Client: The target is an archaeal type II toxin-antitoxin system RelE/ParE family toxin.

Target sequence: MYEIIFSRKAAKFISGLPKKYREKIKNILENLRENPYAYPYKKIKGEVNVYRIRIGRYRLLYEVDKKNGRIIVLKIDKRERVYE

Starting antibody Fv: VH: EVQLQESGPSLVKPSQTLSLTCSVTGDSITRRYWSWIRKFPGNKLEYMGYIDDSGGTYYHPSLKSRISITRDTSKNQYYLQLNSVTTEDTATYYCARNPLDYWGQGTSVTVSS VL: DIVLTQSPATLSVTPGDSVSLSCRASQSVRLKLHWYQQKSHESPRLLIKYASTRASGIPSRFSGSGSGTDFTLSINSVETEDFGMYFCQQSKSDTETFGGGTKLEIK

Predicted starting complex, target first:
């Protein structure tokens, strides 16, 4: 079972969300602790072990660190912004 | 409580093999990754490699020709072998559990003729 | 190898001062940058994991920040027990590396 680590950005973003979304994210993260591949994920181009899942209008970006038994929540934001 | 303890010789002659043991209590070596790290005179730390939960290994490329990390799951121990040592291998050797949150006390090894 | 460059090499301070220690990586390690304290004749102690998360039992005067290549360890109001060596370490590569260290010493 993995430990969840939050980036400072992700923690701050989650704290500003409505309670209903915070509870939904909590439940999703609990399931990811047992199986990091439990949800329909997309791999991030150019990155190894970094995945993206959709949560309603938001996207959650996370990294799986098997060696250290960690899932790092890198960021959460609104659906993708087209930007180079 | 997880505890790690290094054991082995404190003095090894050049060209010989350095052999160290890490004894682990409070956790199973089959459940995590386990590392060897050394600290040279002058406070430089070097990550030497690990043994994973299935017994697979990773070695630092600069050591790959001389290093071996093995384990004995029945004793809950894992081992470092470093062949063909020189005075440049003089260091304090640590075993540690990944994510390097528990370390042994360290054992000082001098390579000298 | 990912090179970690720590600065300054030495900080001389009086207890009660606040300090910042820098670690710069030669390439991005994302958040896989960790901070350790090592006092004389002791094993390294994990202070901060994943750039900004304090390890269990670490006082709140220690904090970490940064991502990618530039990282900072901050100690707010240094205590006499804080003097010693501080190392950063990256775990992004299987060839993990440590910085050269910053020595925190009494002025």
């Amino acid at each position: 079972m993995y430990e969840i680590i939050f980036s400072r950005k992700a923690a701050k973003f989650i704290s500003g969300l409505p309670k209903k979304y915070r509870e939904k994210i909590k439940n999703i993260l609990e399931n990811l602790r047992e199986n990091p591949y439990a949800y329909p994920y997309k791999k991030i181009k150019g990155e190894v072990n970094v995945y993206r899942i959709r949560i309603g209008r938001y996207r959650l970006l996370y990294e799986v660190d098997k060696k250290n038994g960690r899932i790092i929540v890198l960021k959460i934001d609104k659906r993708e912004r087209v930007y180079e | 409580e997880v505890q790690l303890q290094e054991s082995g010789p404190s003095l090894v002659k050049p060209s010989q093999t350095l052999s160290l043991t890490c004894s682990v209590t409070g956790d199973s070596i089959t459940r995590r990754y386990w590392s060897w790290i050394r600290k040279f005179p002058g406070n430089k730390l070097e990550y030497m490699g690990y043994i994973d939960d299935s017994g697979g290994t990773y070695y630092h490329p600069s050591l790959k020709s001389r290093i071996s990390i093995t384990r004995d799951t029945s004793k809950n121990q894992y081992y470092l072998q470093l062949n063909s040592v020189t005075t440049e291998d003089t260091a304090t050797y640590y075993c540690a559990r990944n994510p390097l949150d528990y370390w042994g006390q360290g054992t000082s090894v001098t390579v000298s003729s | 190898d990912i090179v970690l460059t720590q600065s300054p090499a030495t900080l001389s301070v009086t207890p009660g001062d606040s300090v910042s220690l820098s670690c710069r990586a030669s390439q991005s390690v994302r958040l896989k940058l960790h901070w350790y304290q090592q006092k004389s004749h002791e094993s390294p102690r994990l202070l901060i994991k994943y750039a900004s998360t304090r390890a269990s039992g670490i006082p709140s005067r220690f904090s970490g920040s940064g991502s990618g290549t530039d990282f900072t360890l901050s100690i707010n109001s240094v205590e006499t027990e804080d003097f010693g060596m501080y190392f950063c370490q990256q775990s992004k590569s299987d060839t993990e590396t440590f910085g050269g260290g910053t020595k925190l010493e009494i002025k």

None of these binders has been made or tested, so all structures and outcomes are predictions.

Numbering each chain sequentially, the first trial changes heavy-chain Asn98 to Gln and Pro99 to Ser. What happens?

Consultant: Asn98 rests against target Lys67 and hydrogen-bonds to target Asn68, which Pro99 also touches. The modelled interface deteriorates sharply, and no reliable binding pose emerges. A longer amide and the loss of proline's rigidity may unsettle the loop, but their effects cannot be separated. The starting design remains the parent, the best design so far, on which the next trial builds.

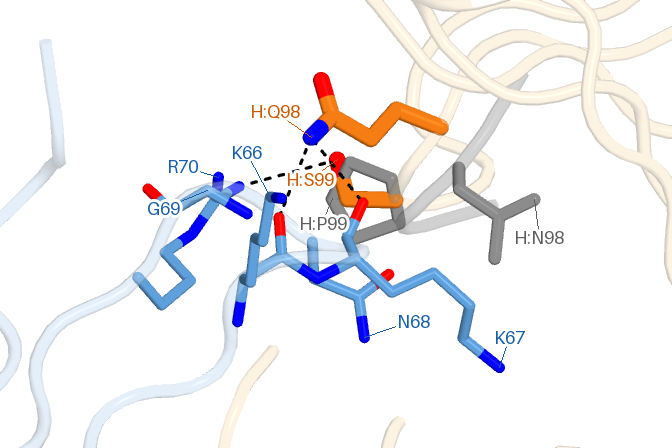
Heavy-chain Asn98 to Gln and Pro99 to Ser near target Lys67 and Asn68, with old side chains gray, new ones orange and target residues blue. Here and below, any dashes link polar atoms that lie close in one sampled model; the description keeps to bonds found in a majority of the models.

Client: What about light-chain Ser52 to Gln with Glu96 to Asp?

Consultant: Ser52 only grazes target Arg8, while Glu96 forms a salt bridge with target Lys67. The modelled interface improves greatly, and this becomes the parent. Gln52 lies against Arg8 and hydrogen-bonds to its backbone, and Asp96 keeps the bridge. Elsewhere in the light chain, Lys49 meets target Ile5, Ser93 gains a backbone hydrogen bond to Lys67, and Asp94 loses its bridge to that lysine. Glutamine's reach and a better fit around Lys67 could both contribute.

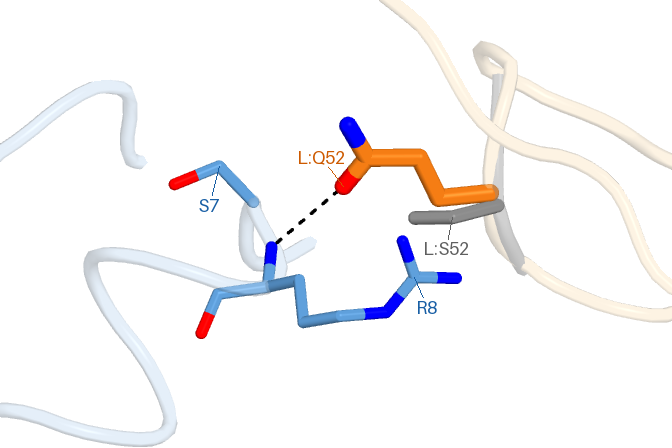
Light-chain Ser52 to Gln beside target Ser7 and Arg8.

Client: And light-chain Tyr50 to Lys?

Consultant: The tyrosine covers target Ile5, Arg70 and Ile72 and hydrogen-bonds to target Asp65. With lysine, the modelled interface deteriorates severely, leaving no dependable pose. A positive charge probably sits badly among isoleucines and an arginine.

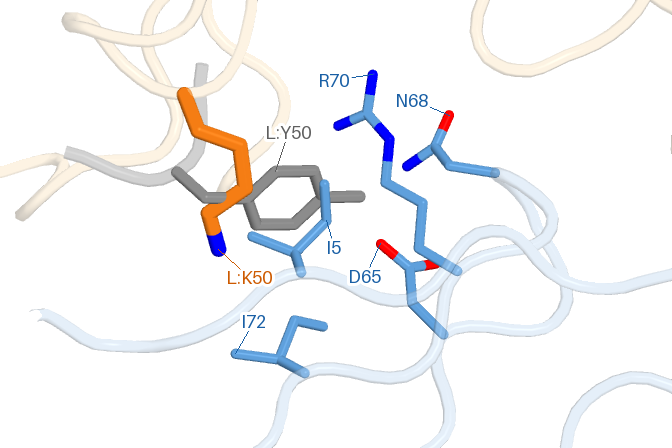
Light-chain Tyr50 to Lys among target Ile5, Asp65, Arg70 and Ile72.

Client: How does light-chain Lys32 to Asn with Asp96 to Trp fare?

Consultant: Lys32 forms salt bridges with target Glu63 and Asp65, as Asp96 does with target Lys67. The modelled interface deteriorates. Asn32 hydrogen-bonds to Glu63, and Trp96 leans on target Lys67 and Asn68. These neutral contacts seem not to repay the lost charge pairs, even though light-chain Asp94 regains its bridge.

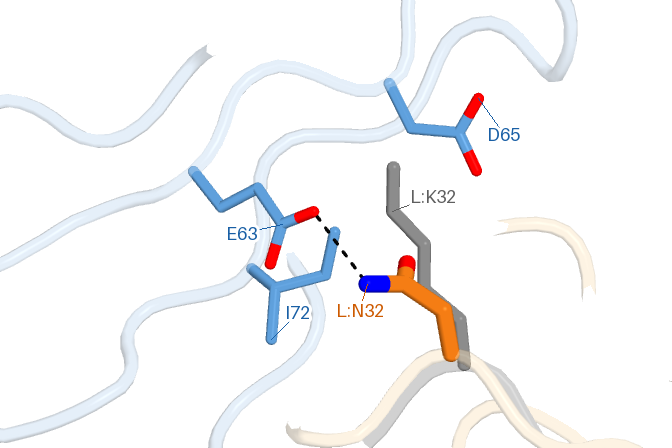
Light-chain Lys32 to Asn facing target Glu63, Asp65 and Ile72.

Client: What does light-chain Thr53 to Val do?

Consultant: Thr53 makes only glancing contact with target Ile5 and Phe6. Here the modelled interface deteriorates. Valine touches them just as lightly, while light-chain Lys49 loses contact with Ile5, so the cost may be indirect.

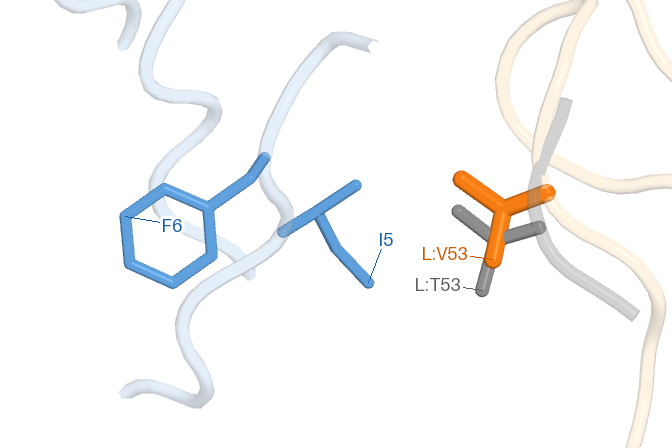
Light-chain Thr53 to Val near target Ile5 and Phe6.

Client: And heavy-chain Tyr33 to Ser?

Consultant: The ring lies against target Lys67. This replacement makes the modelled interface deteriorate. Serine hydrogen-bonds to the Lys67 backbone, but heavy-chain Asn98 and light-chain Ser93 lose their hydrogen bonds to the target. The ring likely helps hold this region in register.

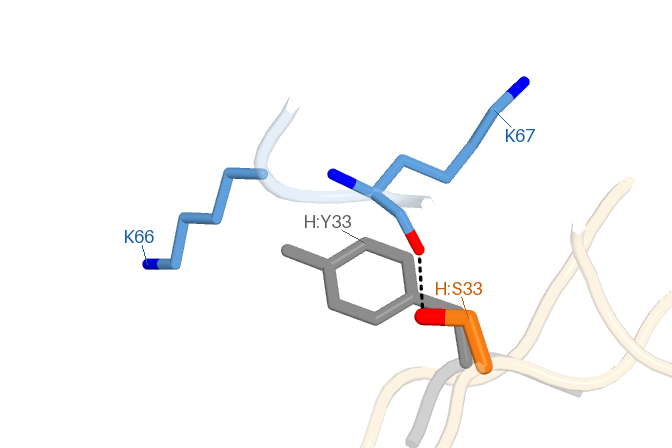
Heavy-chain Tyr33 to Ser beside target Lys66 and Lys67.

Client: What comes of light-chain Asp94 to Trp?

Consultant: In the parent, Asp94 merely brushes target Lys67. The modelled interface deteriorates greatly. Tryptophan makes no more contact, and light-chain Ser93 loses its backbone hydrogen bond to Lys67. The bulk may disturb the loop, though the contacts hardly explain so large an effect.

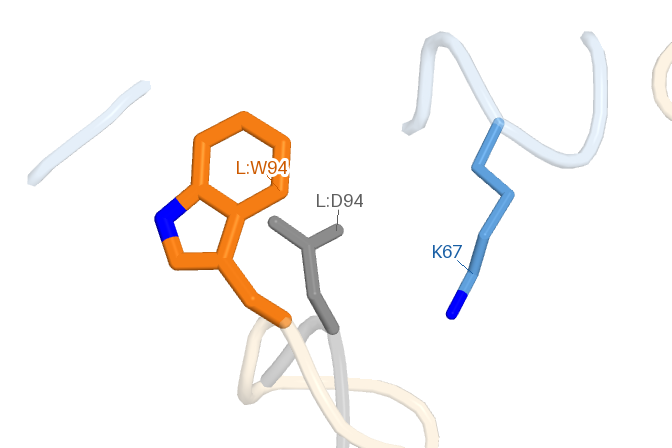
Light-chain Asp94 to Trp near target Lys67.

Client: How about light-chain Ser91 to Val?

Consultant: Ser91 sits just within reach of target Asp65, Lys67 and Asn68. There is a large deterioration in the modelled interface. Valine still skims Asp65 and Asn68, but light-chain Lys32 loses its bridge to Asp65, and light-chain Ser93 its bond to Lys67. A branched side chain may crowd these polar neighbours.

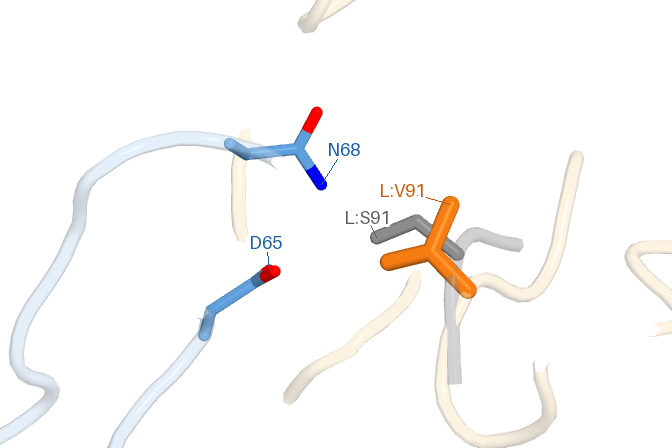
Light-chain Ser91 to Val near target Asp65 and Asn68.

Client: The next trial pairs light-chain Lys32 to Phe with Asp96 to Glu. What is predicted?

Consultant: Lys32 pairs with target Glu63 and Asp65, and Asp96 with target Lys67. The modelled interface deteriorates markedly. Glu96 keeps its bridge, while Phe32 presses against both acids and target Ile72. Covering carboxylates without a countercharge is plausibly costly, but the return to glutamate may matter too.

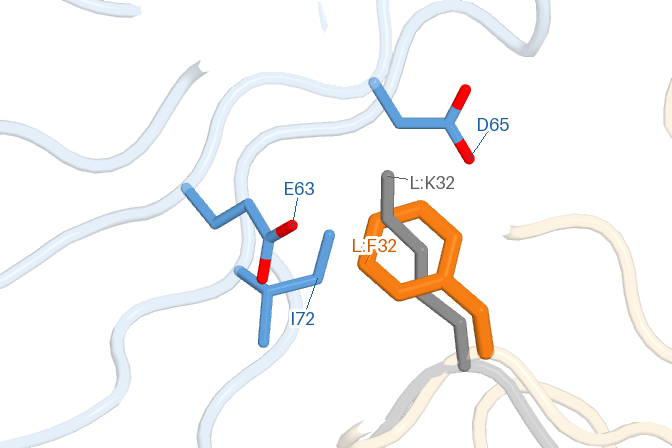
Light-chain Lys32 to Phe facing target Glu63, Asp65 and Ile72.

Client: And light-chain Leu31 to Trp?

Consultant: Leu31 nestles against target Ser7, Ile72 and Leu74. The modelled interface deteriorates steeply. Tryptophan keeps Ile72 and Leu74 but leaves Ser7, and light-chain Lys32 fits less closely against its acidic partners. The ring is perhaps too large to fit without shifting its neighbour.

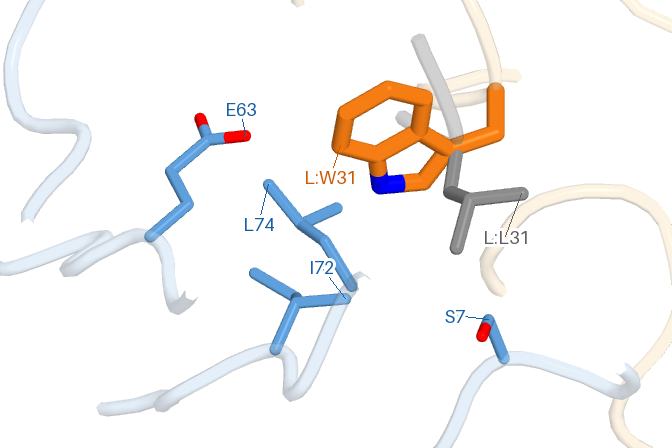
Light-chain Leu31 to Trp among target Ser7, Glu63, Ile72 and Leu74.

Client: What about light-chain Arg30 to Glu with Leu31 to Asp?

Consultant: Arg30 bridges target Glu47 and Glu63 and touches target Val50, while Leu31 covers the largely hydrophobic patch just described. The modelled interface deteriorates drastically, with no trustworthy pose. The new acids would presumably be repelled by the target's own, and aspartate is a poor match for that patch.

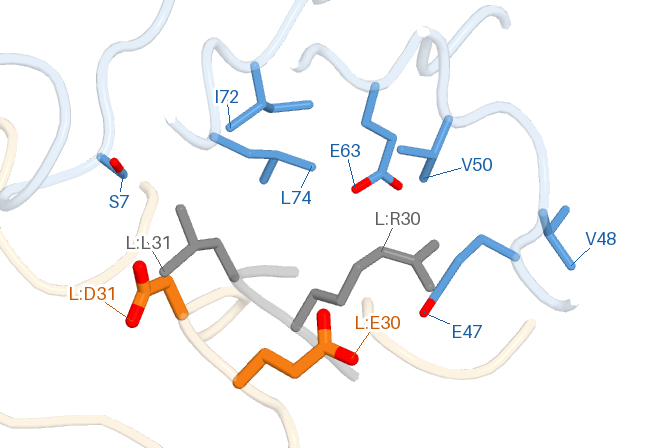
Light-chain Arg30 to Glu and Leu31 to Asp near target Glu47, Glu63, Ile72 and Leu74.

Client: And light-chain Arg30 to Tyr alone?

Consultant: Again the arginine's main partners are target Glu47 and Glu63. The modelled interface deteriorates greatly, and the pose is uncertain. Since even a large neutral residue cannot stand in, the positive charge appears important.

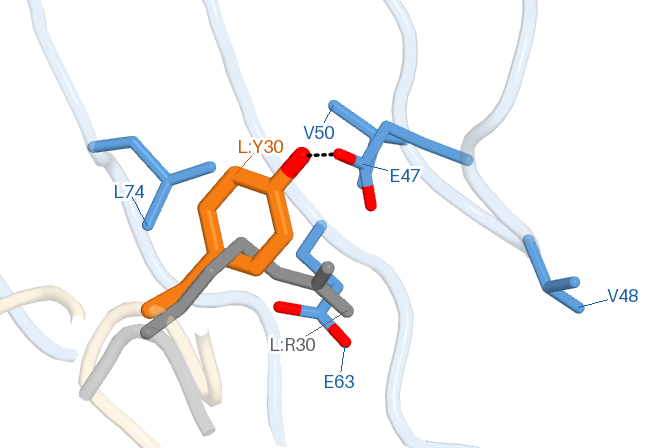
Light-chain Arg30 to Tyr near target Glu47, Val50 and Glu63.

Client: What happens with light-chain Tyr50 to Val?

Consultant: This is the tyrosine that spans target Ile5, Arg70 and Ile72 and bonds to target Asp65. The modelled interface improves substantially, giving a new parent. Valine keeps the packing without the hydrogen bond. In the light chain, Lys32 takes over contact with Ile72 from Leu31, and Lys49 no longer holds its charge close to Arg70. Taken with the lysine trial, this suggests that a compact, nonpolar side chain suits the patch and lets its neighbours settle.

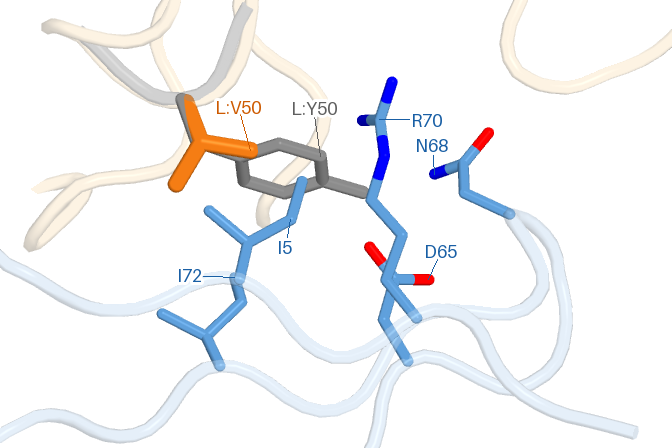
Light-chain Tyr50 to Val among target Ile5, Asp65, Arg70 and Ile72.

Client: How does light-chain His34 to Tyr with Lys49 to Leu compare?

Consultant: His34 scarcely reaches target Arg70, whereas Lys49 bridges target Glu3 and lies along target Ile5 and Arg70. The modelled interface deteriorates sharply. Leu49 retains only Ile5, Tyr34 makes faint contacts, and light-chain Val50 loses Arg70. Giving up the Glu3 bridge may outweigh new hydrogen bonds from light-chain Ser91, although neither replacement is seen alone.

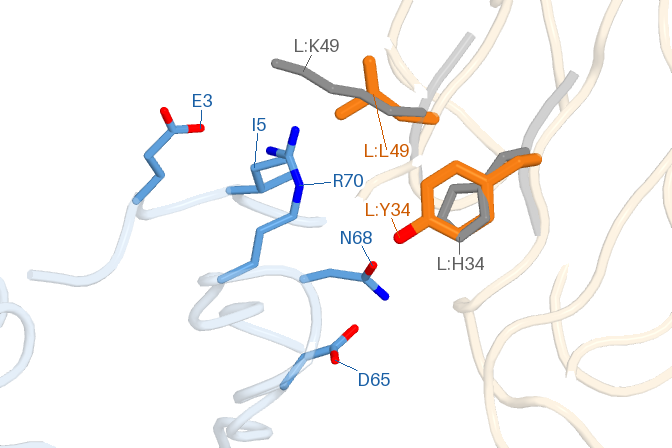
Light-chain His34 to Tyr and Lys49 to Leu near target Glu3, Ile5 and Arg70.

Client: And heavy-chain Pro99 to Leu with light-chain Gln52 to Tyr?

Consultant: In this parent, Pro99 contacts target Asn68 and Arg70, and Gln52 rests on target Arg8. The modelled interface deteriorates by a wide margin. Tyr52 meets target Ser7 and Arg8 and bonds to the Arg8 backbone, but Leu99 misses Arg70, and heavy-chain Asn98 loses its bond to Asn68. A disturbed heavy-chain loop is a plausible cause, though the tyrosine cannot be cleared.

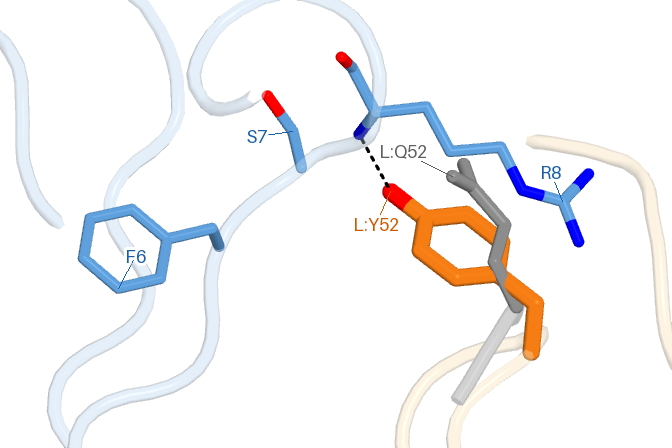
Light-chain Gln52 to Tyr beside target Phe6, Ser7 and Arg8.

Client: What about heavy-chain Tyr50 to Phe?

Consultant: This tyrosine flanks target Lys67. The modelled interface is essentially unchanged, and the parent is kept. Phenylalanine makes the same contact, suggesting that the hydroxyl adds little.

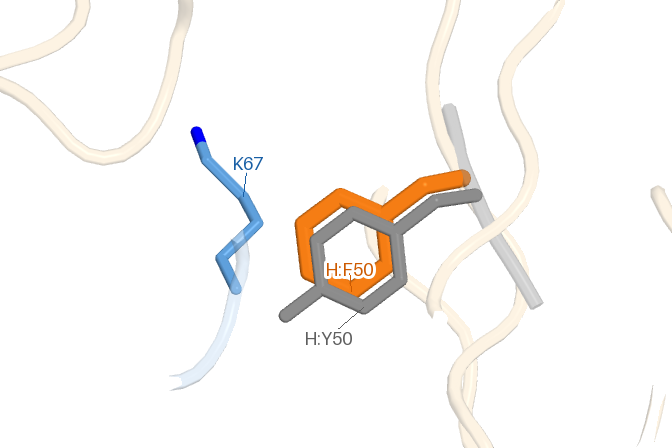
Heavy-chain Tyr50 to Phe beside target Lys67.

Client: Which design comes out best overall?

Consultant: The one carrying light-chain Tyr50 to Val, Ser52 to Gln and Glu96 to Asp. Its modelled interface improves greatly on the start and is predicted with confidence.

Final sequence: VH: EVQLQESGPSLVKPSQTLSLTCSVTGDSITRRYWSWIRKFPGNKLEYMGYIDDSGGTYYHPSLKSRISITRDTSKNQYYLQLNSVTTEDTATYYCARNPLDYWGQGTSVTVSS VL: DIVLTQSPATLSVTPGDSVSLSCRASQSVRLKLHWYQQKSHESPRLLIKVAQTRASGIPSRFSGSGSGTDFTLSINSVETEDFGMYFCQQSKSDTDTFGGGTKLEIK

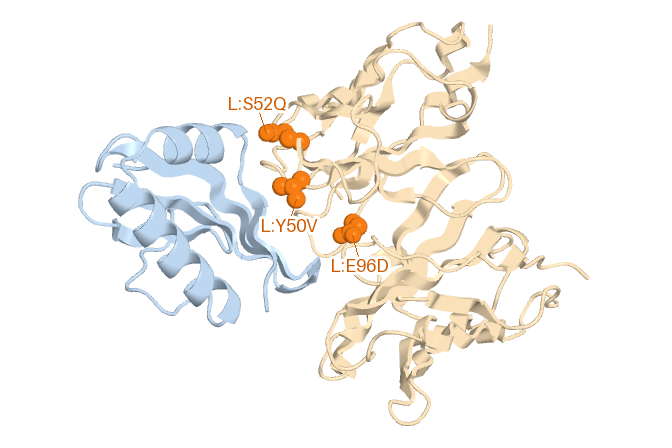
The final complex, with the target pale blue, the binder pale orange and side chains that differ from the start as orange spheres.

Client: So what does this target want from a binder?

Consultant: The predictions favor matched charges around a compact nonpolar contact. On the light chain, that means positive Arg30, Lys32 and Lys49 facing target Glu47, Glu63, Asp65 and Glu3. It also means a small hydrophobic Val50 on target Ile5, Arg70 and Ile72, with a moderately sized Leu31 nearby.

Target Lys67 is best served by aromatic rings at heavy-chain 33 and 50 and an acid at light-chain 96. Light-chain Asp96 and Gln52, which reaches target Arg8, are favored as a pair, as are heavy-chain Asn98 and Pro99 against target Asn68.

The predictions disfavor removing or reversing those charges, placing lysine at light-chain 50, and adding bulk at light-chain 31, 91 or 94. Even residues at the fringe of contact, such as light-chain Thr53, deserve caution, because replacing them can cost a neighbour its hold on the target.